# Mutating a nanobody against an ABC transporter domain-containing protein

The starting design is a 113-residue nanobody whose three binding loops (CDRs) and framework meet an ABC transporter domain-containing protein.

Target sequence: MIQIKNVKKEFIQGQERTEVLRGVELTVEEGEFVAVMGPSGSGKSTLLQLLGGLDLPTDGEILIDGHQLSEMNEKERTIFRRKQIGFVFQNYQLLPTLTVEENVAFPLHADGRLTKENQQTVVELLEAVGLNGLGRKRASLLSGGQQQRVAIARALVNQPSVLLADEPTGNLDRHRAEDILALMCKFNRESKQTIIMVTHDIFAAGFADRIILFKDGVIDQVISRKDDDYAQYVANFMA

Starting nanobody: DVQLVESGGGLVQPGGSLRLSCAASESIAGIKVLAWYRQGPGEQRELVAVIRDDGRAKYADSVKGRFTISRDNAKNMVYLLMSNLRPEDTAVYYCNRLYGGPWGQGTQVTVSS

Numbering runs sequentially along each chain, without an antibody scheme. All structures are computed, and each mutation's effect is inferred from how a prediction rates the interface, not from measurement.

In CDR1, Lys32 and Val33 sit against target Gln159. In CDR2, Arg56 forms salt bridges with target Glu30 and Asp65, while Lys58 and framework Asp61 reach target Lys192. CDR3 pairs Arg97 with target Glu117 and rests Tyr99 on target Leu125, Gln159, Phe187 and Ser191. Each candidate is compared with the parent sequence, the best design up to that point.

## Leu98 to Ile and Gly101 to Gln

In CDR3, Leu98 lies against target Gln159 and hydrogen-bonds to it through its backbone, while Gly101 grazes target Gln120 and Glu124. What happens with isoleucine and glutamine in their places?

The pair is predicted to be beneficial and enters the parent sequence. Ile98 loses the hydrogen bond but touches target Ser191 as well as Gln159. Gln101 contacts target Glu124 and Glu127, its backbone bonding to Glu124. Arg97 shifts from target Glu117 to Glu124, and Tyr99 keeps only Leu125 and Phe187. The loop may be better seated, though neither mutation can be credited alone.

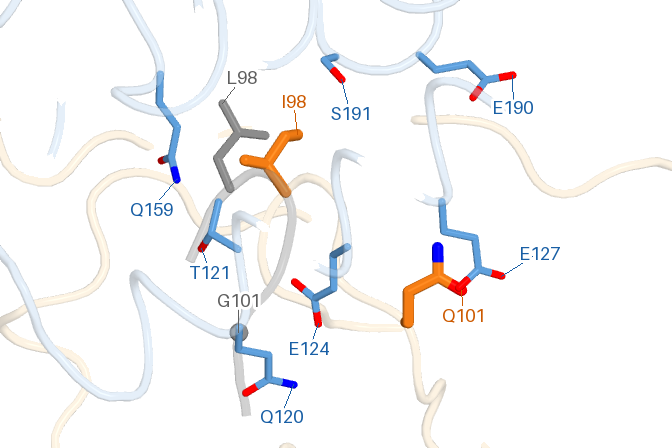
Leu98 to Ile and Gly101 to Gln near target Glu124, Glu127, Gln159 and Ser191, with old side chains gray, new ones orange and target residues blue. In every panel, a dashed line is a polar contact in that particular model; a bond that most other predictions lack is treated as absent in the text.

## Tyr99 to His and Gln101 to His

Tyr99 covers target Leu125 and Phe187, and Gln101 meets target Glu124 and Glu127. How do two histidines compare?

They are predicted to be strongly deleterious, leaving no reliable binding pose. A smaller, more polar ring at 99 may suit the hydrophobic patch poorly, but either mutation could be responsible.

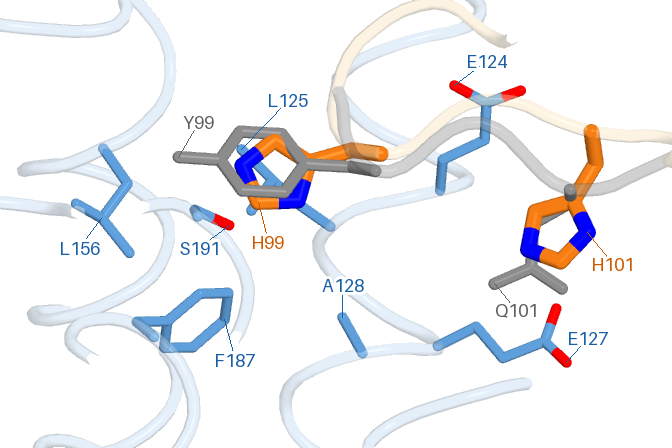
Tyr99 to His and Gln101 to His, overlaid on the parent's pose near target Glu124, Leu125, Glu127 and Phe187.

## Arg97 to Ser

Arg97 forms a salt bridge with target Glu124. What does a small polar residue do here?

The prediction is sharply deleterious, and the nanobody's placement becomes uncertain. Serine probably lacks both the reach and the charge to pair with the glutamate.

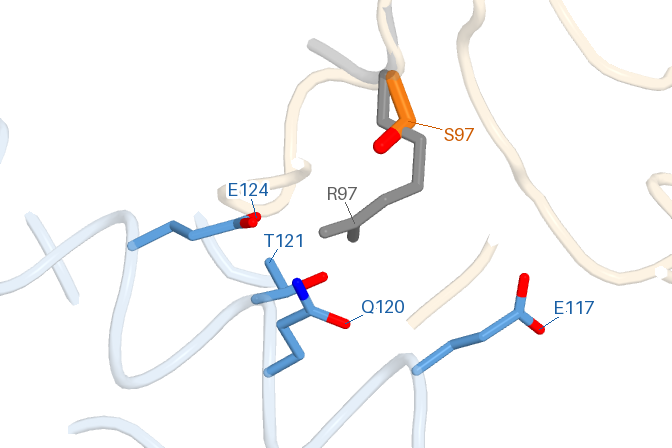
Arg97 to Ser, overlaid on the parent's pose near target Glu117 and Glu124.

## Gly30 to Arg and Arg56 to Thr

Gly30 in CDR1 brushes target Glu117, while Arg56 pairs with target Glu30 and Asp65. What follows when one loop gains an arginine and another loses one?

This candidate is predicted to be deleterious, with no dependable pose. Losing two salt bridges is a plausible cause, although Arg30 may contribute.

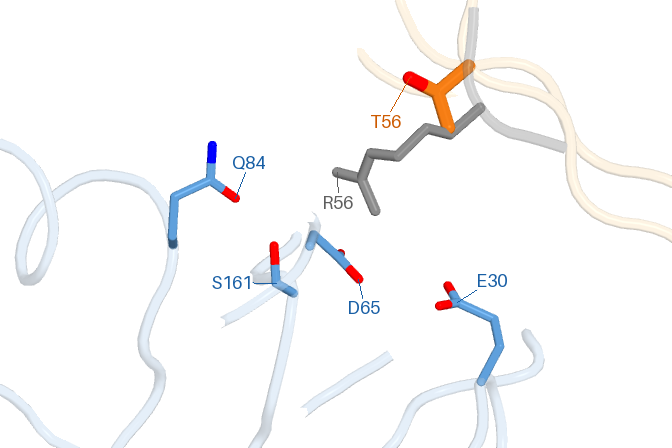
Arg56 to Thr beside target Glu30 and Asp65.

## Gly30 to Ser

Gly30 has only that faint contact with target Glu117. Does serine make a difference?

The mutation is predicted to be neutral, and the parent sequence stays. Ser30 finds no consistent partner, suggesting that it lies at the interface's margin.

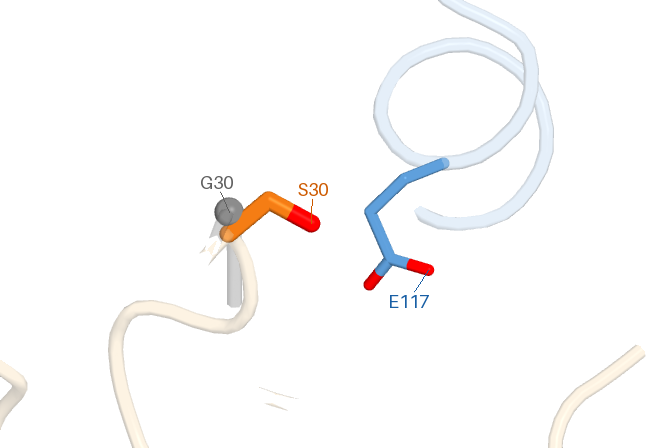
Gly30 to Ser near target Glu117.

## Lys32 to Arg

Lys32 hydrogen-bonds to the backbone of target Lys83, Asn158 and Gln159, close to the like-charged target Arg113. Is arginine interchangeable with it?

Despite the conserved charge, the swap is predicted to be highly deleterious, and no clear pose emerges. Lysine's compact amino group may fit among the backbone carbonyls in a way that arginine's broad, flat tip cannot.

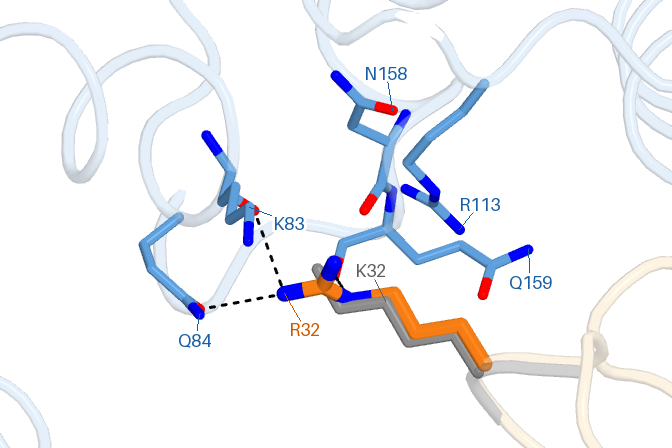
Lys32 to Arg among target Lys83, Arg113, Asn158 and Gln159.

## Arg97 to His

Arg97 still pairs with target Glu124. How does histidine fare in its place?

A strongly deleterious effect is predicted, without a trustworthy pose. Histidine is shorter and mostly uncharged at neutral pH, so it probably cannot sustain the salt bridge.

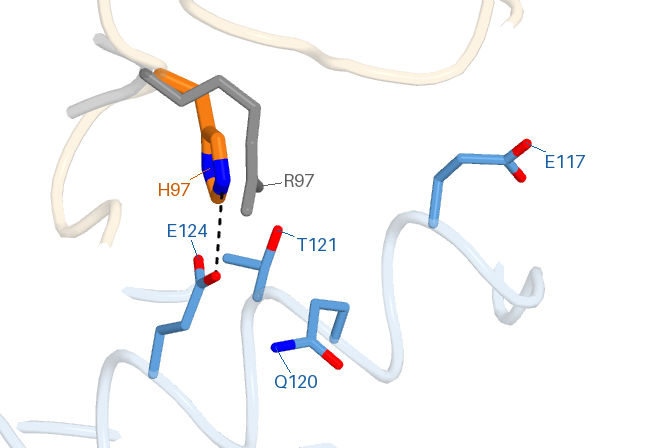
Arg97 to His near target Glu117 and Glu124.

## Lys32 to Arg and Lys58 to Tyr

Lys32 bonds to the target backbone around Gln159. Lys58 leans on target Glu30 and Lys192, bonding to the latter's backbone. What comes of replacing both?

Together the mutations are predicted to be severely deleterious, and the pose is unresolved. Arg32 has a similar effect alone, so this reveals little about Tyr58.

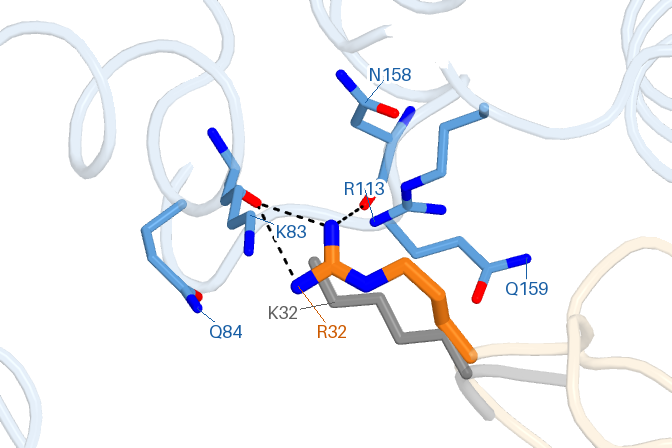
Lys32 to Arg near target Lys83, Asn158 and Gln159.

## Lys58 to Ala

Lys58 touches target Glu30 and hydrogen-bonds to the backbone of Lys192. What if it is trimmed to a methyl group?

Alanine is predicted to be beneficial and is carried forward. It still touches both residues, while the nanobody's Val50 now meets target Lys192 and the Tyr59 backbone hydrogen-bonds to it. Removing a long, positive side chain may let that target lysine settle against CDR2.

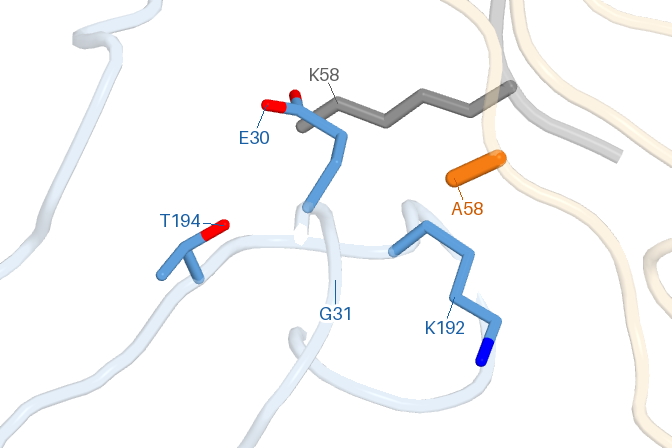
Lys58 to Ala beside target Glu30 and Lys192.

## Lys32 to Thr and Val33 to Ile

Lys32 holds the backbone of target Lys83, Asn158 and Gln159, and Val33's own backbone bonds to Gln159. What do threonine and isoleucine bring?

Their predicted effect is strongly deleterious, with no convincing placement. Threonine is probably too short to replace lysine's bonds, though Ile33's share is unknown.

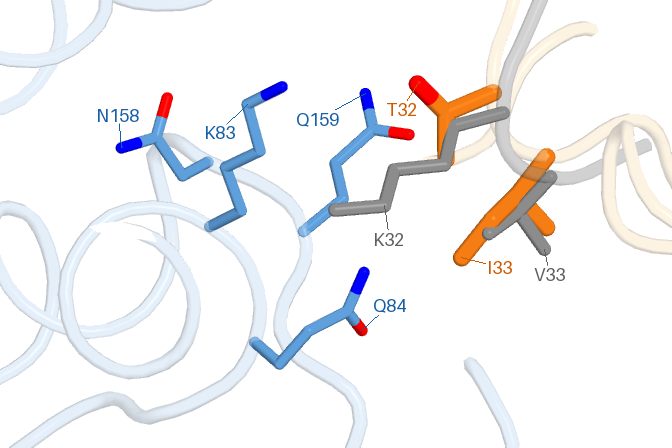
Lys32 to Thr and Val33 to Ile near target Lys83, Asn158 and Gln159.

## Lys32 to Pro and Tyr99 to Arg

Lys32 engages the target backbone, and Tyr99 lies on target Leu125 and Phe187. How does the interface respond to changing both?

The combination is predicted to be very deleterious, and the model cannot place it reliably. Proline donates no hydrogen bonds, and arginine brings charge to a hydrophobic patch; either might suffice.

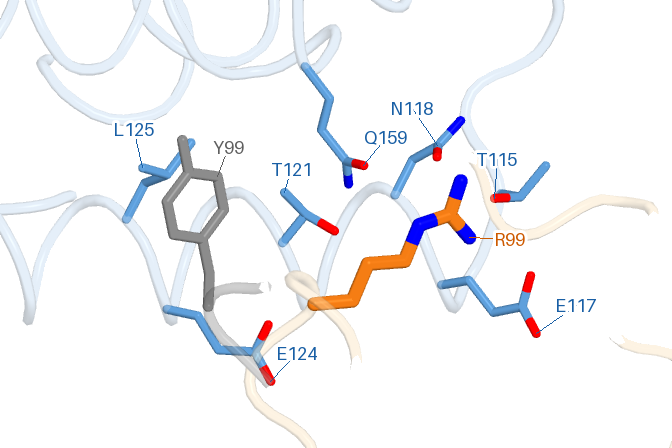
Tyr99 to Arg, overlaid on the parent's pose near target Glu124, Leu125 and Gln159.

## Ala57 to Arg and Arg97 to Tyr

Ala57 in CDR2 skims target Glu30, while Arg97 pairs with target Glu124. Where do these substitutions lead?

They are predicted to be heavily deleterious, with the pose in doubt. Uncharged tyrosine cannot form the salt bridge, which fits the other results at 97, but Arg57's effect is not isolated.

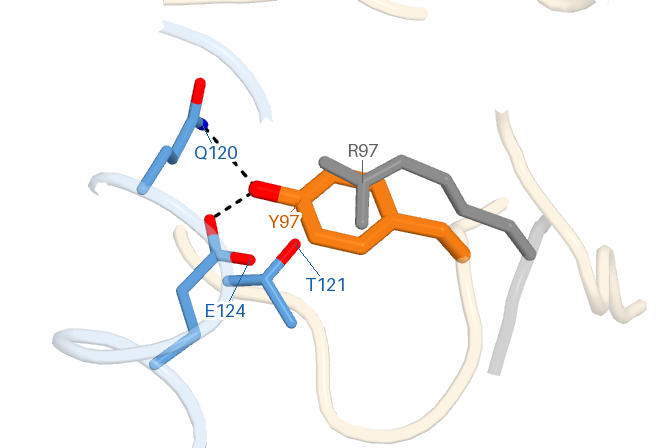
Arg97 to Tyr near target Gln120, Thr121 and Glu124.

## Val33 to Ser

Val33 bonds to target Gln159 through its backbone. What changes with a small hydroxyl side chain?

Serine is predicted to be beneficial and joins the parent sequence. Its side chain hydrogen-bonds to Gln159. The nanobody's Arg52 leaves the Gln159 backbone, forming a salt bridge with target Glu30 and bonds to the backbone of target Ser191 and Lys192. The gain may come from both the polar match and this rearrangement.

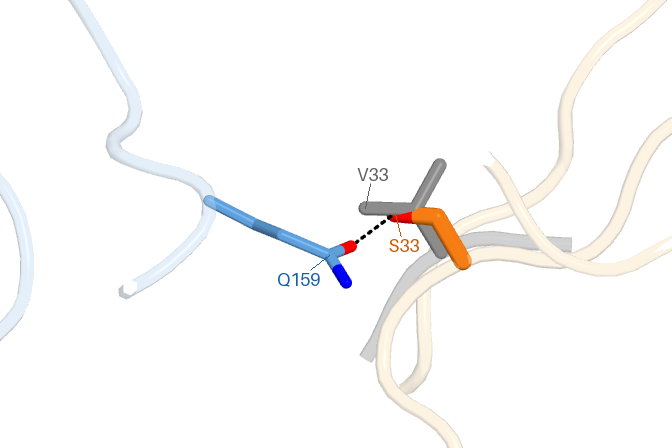
Val33 to Ser beside target Gln159.

## Tyr99 to Glu

Tyr99 remains against target Leu125 and Phe187. How is an acidic residue received?

Glutamate is predicted to be strongly deleterious, yielding no credible pose. Replacing the aromatic ring with a charge probably sacrifices hydrophobic packing, consistent with the histidine and arginine candidates.

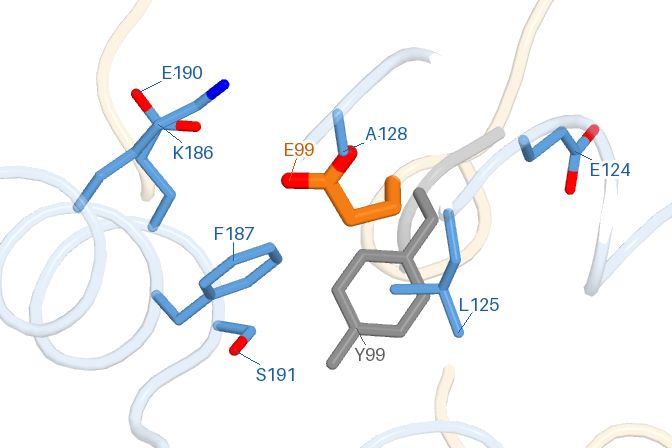
Tyr99 to Glu, overlaid on the parent's pose near target Glu124, Leu125, Phe187 and Glu190.

## What the predictions favor

The best design combines Val33 to Ser, Lys58 to Ala, Leu98 to Ile and Gly101 to Gln. Its interface is confidently modelled and predicted to be far better than the starting one.

Final nanobody: DVQLVESGGGLVQPGGSLRLSCAASESIAGIKSLAWYRQGPGEQRELVAVIRDDGRAAYADSVKGRFTISRDNAKNMVYLLMSNLRPEDTAVYYCNRIYGQPWGQGTQVTVSS

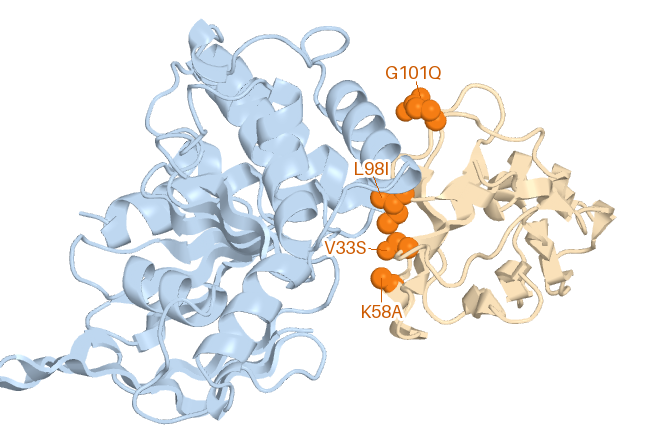
The final complex, with the target pale blue, the nanobody pale orange and side chains that differ from the start as orange spheres.

The predictions favor three anchors on the nanobody: lysine at 32 for the target backbone at Lys83, Asn158 and Gln159; arginine at 97 for target Glu124; and tyrosine at 99 for target Leu125 and Phe187. Arginines at 52 and 56 complement target Glu30, and Arg56 also reaches Asp65, though neither is tested alone.

Around these, the model prefers a small polar residue at 33 facing target Gln159 and a small uncharged one at 58 beside target Lys192. Ile98 and Gln101 are supported only as a pair, and Gln101 is not among the final contacts. The changes to avoid are removing the charge at 97, putting a charge at 99, and replacing Lys32, even with arginine.